The target was a DUF6948 domain-containing protein from an Alphaproteobacteria bacterium.

Target sequence: MNIEDLTIKQARELAALFGATQSSGESLGSHMVGKYVIARCYSAGVHAGEVVKAHNDEVILKNARRLWQWQAKDGVALSGLAQHGLKGGKVDTIVPEIYLTGVCELIPCSAAAKDSIHGA

The starting design was a 93-residue helical minibinder: QSPRELLYELRGKDLSAADAEPLLFRIANFVLDHGNKRDARVLFEIFKRNAGVLPKQARQNLLGYSAQALDQNGEAKRYEAELEREFDAIEAD

The predicted pose of the binder on its target:
């Protein structure tokens, strides 16, 4: 094995190890951009809003509101809320933008669910 | 120590302010991701016992997670009145 072959192998291994191009340029969360979602965070609570940017566990939402308490109109938990909307609960006023960290999940909402959550 | 073992270890204990927040978020997320009906009930017990040492925003978020854990396990109606009292108590603070 010559030095040039070893150097190329090492460069590929470093690129794979860091994953920097994939992590810095695109993450799977970027497919949620433009969608109205429910976002659950590890410690920052539950929020609803339109995804402006998503990278790893960080999300920027616009026209967002925090959900302190929610009751799904049908179904259960956050998936029922995202599919069917709010029956009741306690939600904050809408803010123009929020930066969230520690995002564990993003669940796209149906149009009906968006209307009930945003209009609450 | 597994998160389930931690959940039941914390049952009936008074936690310090320094320990309560990180431990409660750890067990809450475990119960949301993997917990059953009994786990959700125990989480709510631990929360109620220790809510007084939590900062207000942590109390709000952990109460929300406790309510979600109960709801996804079919317990929302059973605990509805108690959850409402807890949310109202935080708002009064």
């Amino acid at each position: 094995m010559n030095i040039e072959d070893l150097t190329i192998k090492q460069a590929r291994e470093l690129a794979a190890l860091f994953g920097a191009t994939q992590s810095s340029g695109e993450s799977l969360g970027s497919h949620m951009v433009g969608k109205y979602v429910i976002a659950r965070c590890y410690s920052a609570g539950v929020h609803a809003g339109e995804v402006v940017k998503a990278h790893n566990d960080e999300v920027i939402l616009k026209n967002a509101r925090r959900l302190w308490q929610w009751q799904a109109k049908d179904g259960v938990a956050l998936s029922g809320l995202a599919q069917h909307g709010l029956k009741g609960g306690k939600v904050d006023t809408i803010v123009p933008e929020i930066y969230l960290t520690g995002v564990c999940e993003l669940i796209p909402c149906s149009a009906a669910a968006k209307d009930s959550i945003h209009g609450a | 120590q597994s998160p389930r073992e931690l959940l039941y270890e914390l049952r009936g204990k008074d936690l310090s302010a320094a320990d309560a927040e990180p431990l409660l978020f750890r067990i809450a997320n475990f119960v949301l991701d993997h917990g059953n009906k009994r786990d959700a009930r125990v989480l709510f017990e631990i929360f109620k016992r220790n809510a007084g040492v939590l900062p207000k925003q942590a109390r709000q978020n952990l109460l929300g997670y406790s309510a979600q854990a109960l709801d996804q396990n079919g317990e929302a109606k059973r605990y509805e009145a108690e959850l409402e009292r807890e949310f109202d108590a935080i708002e009064a603070d």

The target site combined strand residues, including Arg40, Cys41, Arg66 and Trp68 through Gln71, with a loop running from Tyr42 to Gly45. Binder helices 2, 4 and 5 faced it. All structures and outcomes here were predicted by a model, and none was measured. Each step edited the baseline, the best design up to that point.

## Step 1: E80W

E80W was predicted to impair binding. On binder helix 5, Glu80 had made no lasting target contact, whereas tryptophan rested against target Gln71. The added contact did not explain the decline.

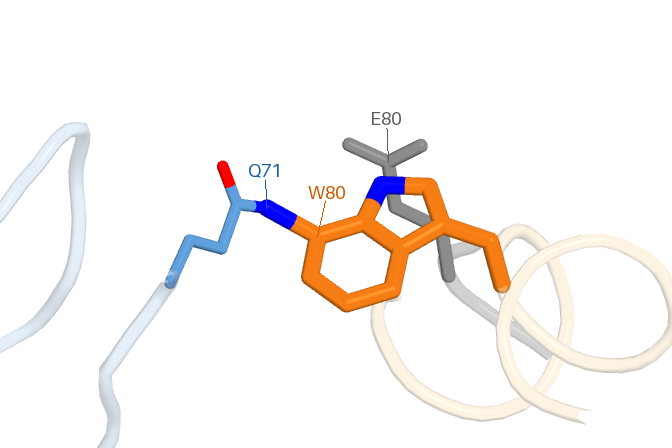
E80W near target Gln71, with the old side chain in gray, the new one in orange and target residues in blue. These views use one predicted model apiece and draw its polar contacts as dashes; the text follows the consensus of the predictions, so the two can differ.

## Step 2: Q68R+F87Y

Q68R+F87Y scored far below the baseline. Binder Gln68 (helix 4) had lain against target Trp70 and Leu78, and Phe87 (helix 5) against target Trp68 and Gln69. The variant could not be placed reliably, leaving it unclear whether the new charge or the added hydroxyl was responsible.

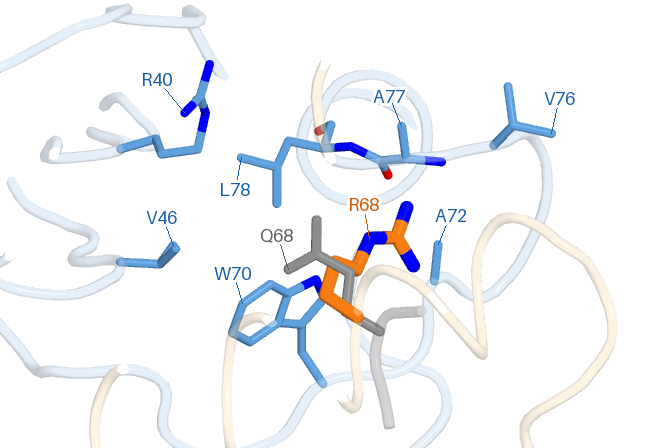
Q68R amid target Arg40, Trp70 and Leu78.

## Step 3: L32Y

With L32Y, predicted binding was reduced. Tyrosine kept the leucine's contact from helix 2 to target Arg40 and added a hydrogen bond to target Glu105. However, binder Tyr65 exchanged its hold on target Gly45 for a bond to the Tyr42 backbone, and binder Gln68 left target Leu78. The larger ring may have unsettled neighboring helix 4.

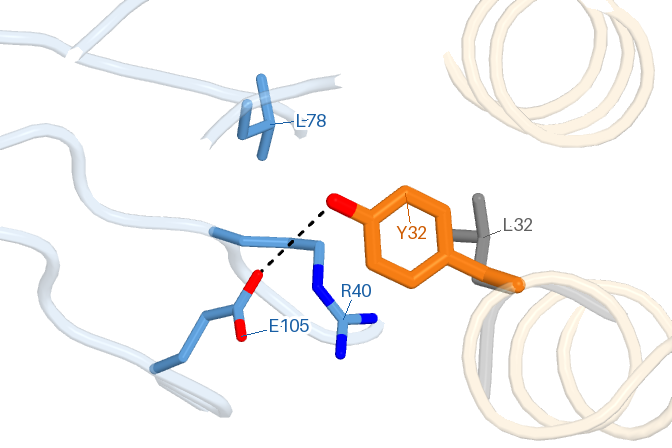
L32Y with target Arg40, Leu78 and Glu105.

## Step 4: F25Q+Q60L

F25Q+Q60L underperformed by a wide margin in silico. Binder Phe25 (helix 2) had covered target Tyr42 and Ser43, but glutamine reached only Ser43. On helix 4, Leu60 met target Trp68 as Gln60 had. Lost aromatic packing was the likelier cause, although the edits were not separated.

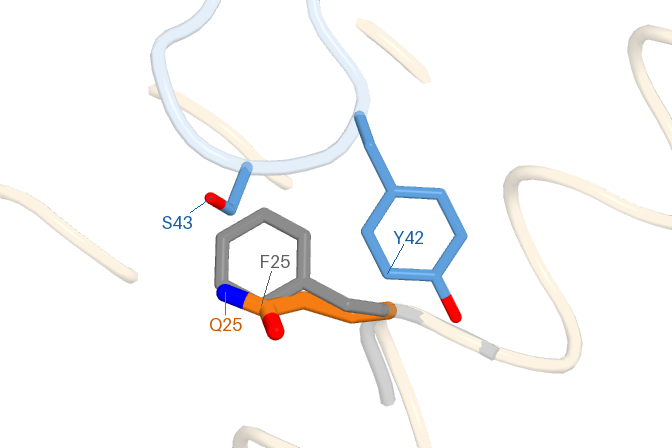
F25Q beside target Tyr42 and Ser43.

## Step 5: Q60M+N61Y

Q60M+N61Y was predicted to be strongly deleterious. Binder Met60 preserved the contact with target Trp68. Next to it, Tyr61 spread across the target's Ser43–Gly45 loop, Arg66 and Trp68, keeping Asn61's hydrogen bond to Arg66 but losing the one to the Ser43 backbone. Broader contact, plus a new bond from binder Gln68 to target Trp70, apparently could not replace the short amide's fit.

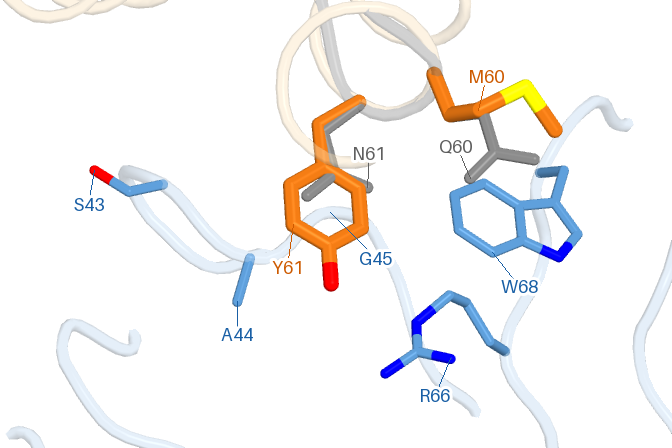
Q60M+N61Y against target Ser43, Gly45, Arg66 and Trp68.

## Step 6: D33N+E80V

Predicted binding fell sharply with D33N+E80V, and the modelled placement became uncertain. Binder Asp33 (helix 2) had formed a salt bridge with target Arg40, which neutral asparagine cannot make. That loss was a plausible cause, though replacing the noncontacting Glu80 with valine, a poor helix former, could have contributed.

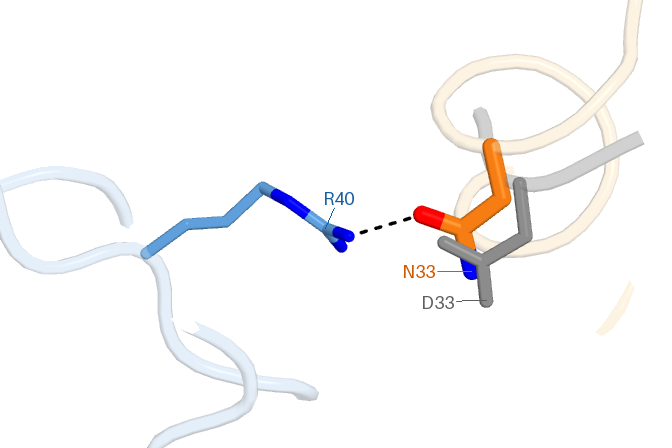
D33N next to target Arg40.

## Step 7: Q57F+Y65K

Q57F+Y65K scored well below the baseline. On binder helix 4, Gln57 had only grazed target Arg66, while Tyr65 had sat against target Gly45 and hydrogen-bonded to the Cys41 and Gly45 backbone. No dependable binding mode emerged. Flexible, charged lysine was probably a poor substitute for the ring, but its effect was not isolated.

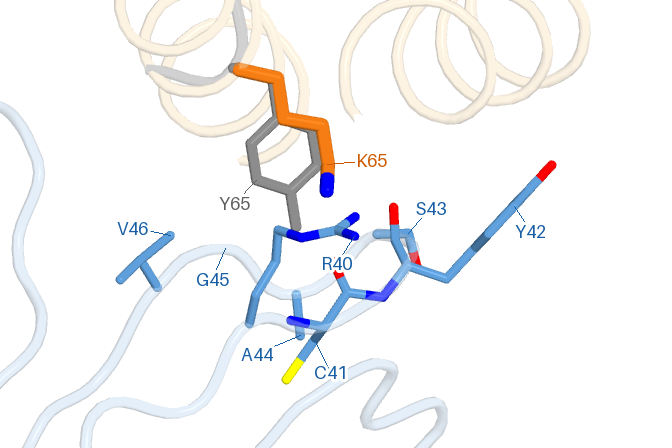
Y65K overlaid on the baseline pose, with target Arg40 through Val46.

## Step 8: N61Q+D71S

N61Q+D71S was predicted to impair binding severely. Binder Asn61 had bridged target Arg66 and the Ser43 backbone, and Asp71, further along helix 4, had bonded to the target's Ala77 backbone. Lengthening one side chain and shortening the other may have misaligned these bonds, but the variant's pose was too uncertain to tell.

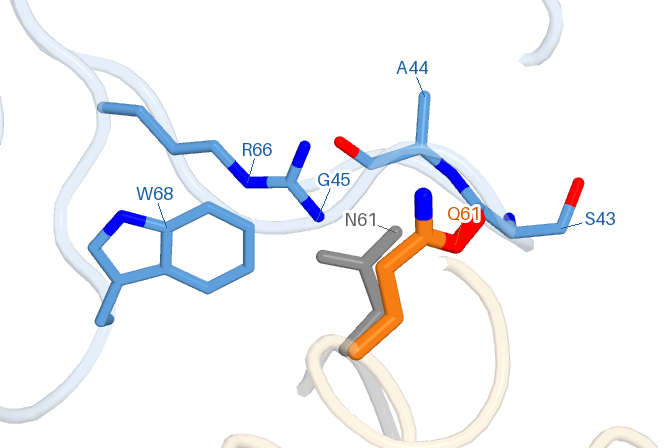
N61Q near target Ser43, Gly45 and Arg66.

## Step 9: R38E+G64S

R38E+G64S was predicted to improve binding and became the baseline. Binder position 38 (helix 3) had no persistent target contact with either residue. On helix 4, Gly64 had only brushed target Trp68 and Trp70, whereas serine hydrogen-bonded to the Trp68 backbone and nestled against Trp70. Filling that gap with a small hydroxyl side chain probably helped, although the charge reversal might also have mattered.

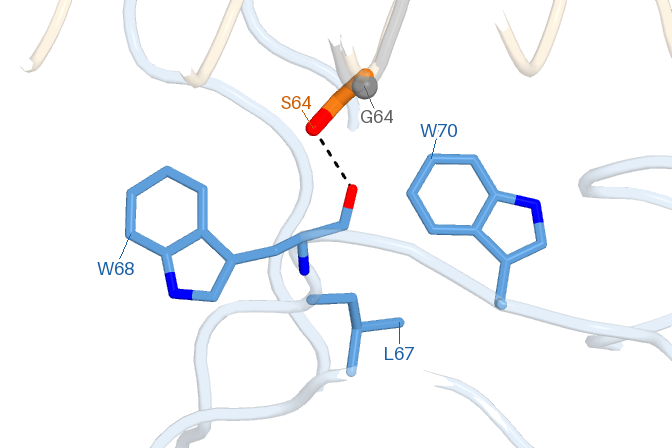
G64S with target Leu67, Trp68 and Trp70.

## Step 10: F25L+N29S

F25L+N29S was predicted to be highly deleterious and gave no trustworthy pose. On binder helix 2, Phe25 and Asn29 had both leaned on target Tyr42, and Asn29 had hydrogen-bonded to its backbone and to target Arg40. The smaller replacements may have lacked the reach to sustain this patch.

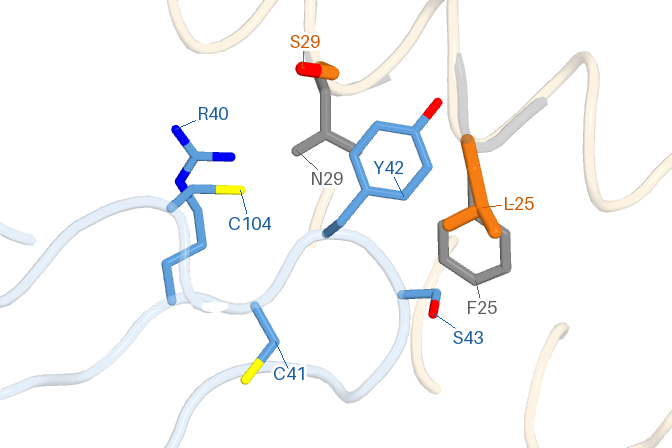
F25L+N29S overlaid on the baseline pose, with target Arg40, Tyr42 and Ser43.

## Step 11: L32Y+D71E

L32Y+D71E underperformed in silico. Binder Tyr32 stayed against target Arg40 and also engaged target Leu78, including its backbone. Glu71 lost the aspartate's bond to target Ala77 and merely skimmed target Gln71. As the binder shifted, its Tyr65 bonded to target Arg40 and Tyr42 but again released Gly45, suggesting the same disturbance as in step 3.

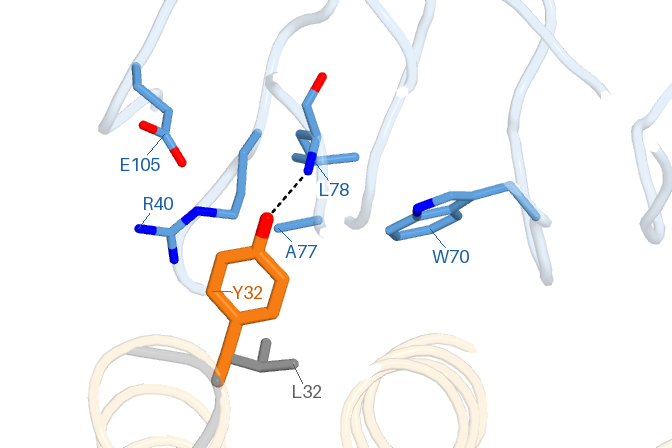
L32Y near target Arg40, Trp70 and Leu78, with the old binder overlaid on the new pose.

## Step 12: Y65E+D88R

Predicted binding was greatly reduced by Y65E+D88R. Binder Glu65 lost the tyrosine's packing and backbone bonds, making only glancing contact with target Cys41 and Tyr42, and binder Asn61 slipped off target Gly45. On helix 5, Arg88 gave up Asp88's salt bridge to target Lys90. Either edit could have been costly.

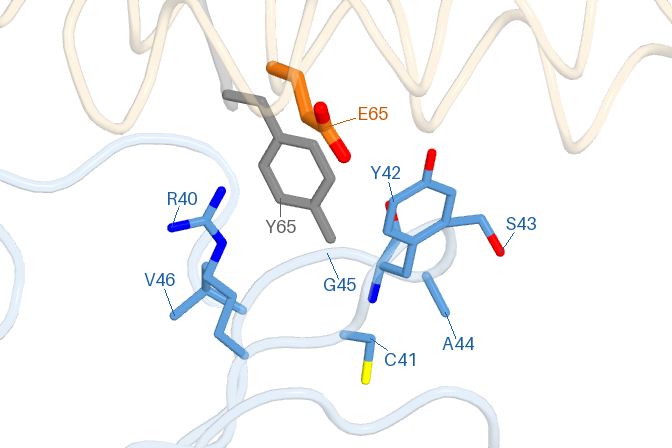
Y65E facing target Arg40 through Val46.

## Step 13: Q57E+Q60W

Q57E+Q60W left predicted binding essentially unchanged and was not kept. Binder Glu57 turned a marginal contact with target Arg66 into a salt bridge, and Trp60 lay against target Trp68 as glutamine had. Either this end of helix 4 offered little to gain, or the edits offset each other.

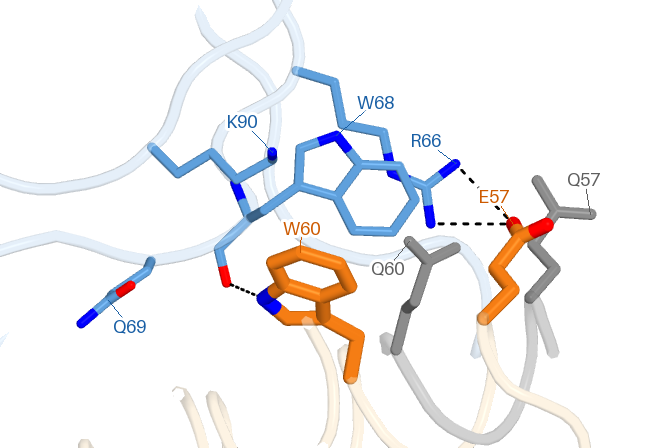
Q57E+Q60W beside target Arg66 and Trp68.

## Step 14: Y65Q

Y65Q scored below the baseline. Binder Gln65 hydrogen-bonded to the target's Tyr42 backbone, but the tyrosine's bonds to Cys41 and Gly45 disappeared, along with its packing against Arg40 and Gly45. This lone edit showed that tyrosine was preferred, probably because it offered both a flat surface and a well-placed hydroxyl.

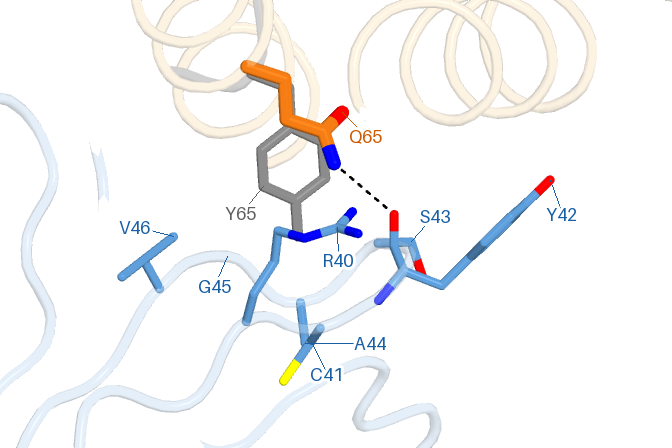
Y65Q with target Cys41, Tyr42 and Gly45.

## Step 15: F87M

F87M outperformed the baseline in silico and was carried forward. Binder Phe87 had touched target Trp68 and Gln69, yet methionine made no lasting target contact. The binder shifted, bringing its Ser64 against Trp68 and its Ala67 against Gln69. Removing the ring may have let helix 4 settle onto this strand. The gain came despite binder Asp33 nearing the like-charged target Glu105, and despite lost packing from binder Asn61, Tyr65 and Gln68 to target Gly45, Arg40 and Leu78, respectively.

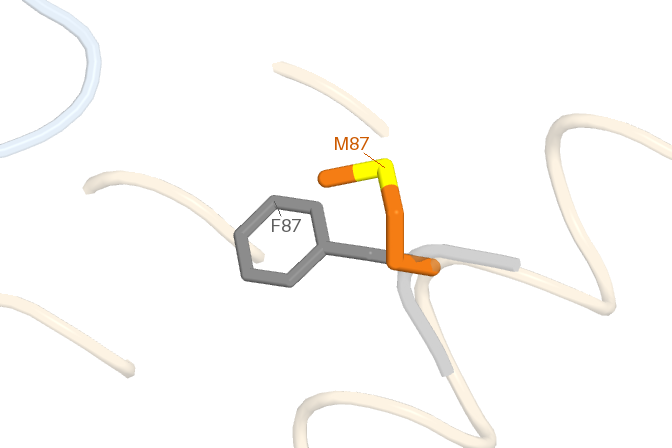
F87M with the old binder overlaid on the new pose and no target residue near enough to draw.

## Step 16: R26Y+Y65D

R26Y+Y65D was predicted to be deleterious. Binder position 26 (helix 2) only grazed target Tyr42 before and after, while Asp65 kept none of the tyrosine's contacts with target Cys41 and Gly45. The pose moved and eased the like-charge approach to target Glu105, but this seemingly did not offset the loss at position 65.

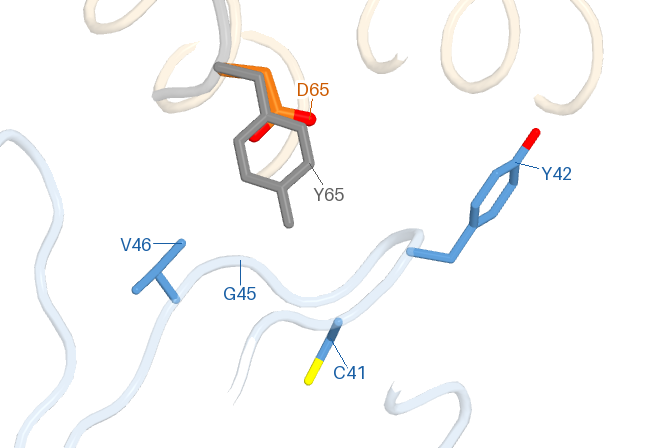
Y65D near target Cys41, Tyr42, Gly45 and Val46.

## The final design

The best design came from step 15 and carried R38E+G64S+F87M. Its predicted binding was greatly improved over the start, and its interface was modelled with confidence.

Final sequence: QSPRELLYELRGKDLSAADAEPLLFRIANFVLDHGNKEDARVLFEIFKRNAGVLPKQARQNLLSYSAQALDQNGEAKRYEAELEREMDAIEAD

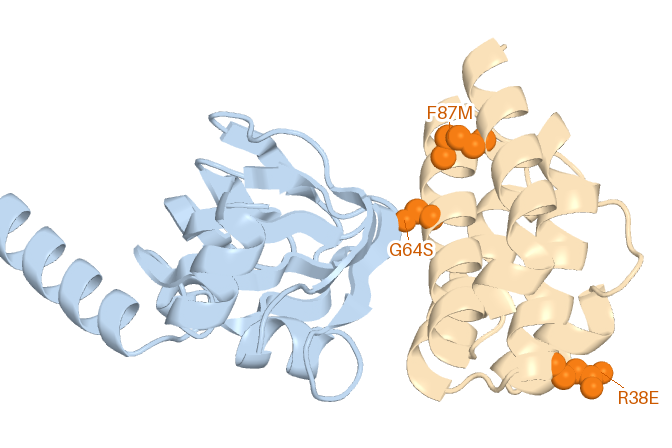
The final complex, with the target in pale blue, the binder in pale orange and side chains that differ from the start as orange spheres.

## What this target wants

The predictions favored a binder whose helix 4 bonded to exposed target backbone: aromatic Tyr65 to Cys41 and Gly45, short Asn61 to Ser43, small polar Ser64 to Trp68, and Gln68 to Trp70. On helix 2, they favored aromatic Phe25 and the Asn29 amide against target Tyr42, with acidic Asp33 opposite target Arg40. Among these, only the preference for Tyr65 was tested alone. Binder position 60 reached target Trp68 with varied side chains, and position 87 did better with methionine than phenylalanine.

The predictions argued against replacing binder Tyr65 with polar or charged residues, placing tyrosine at 32 or tryptophan at 80, and, less certainly, enlarging Asn61. Extra contacts alone did not improve predicted binding, and preserving the fit against the target's Cys41–Gly45 backbone appeared to matter more.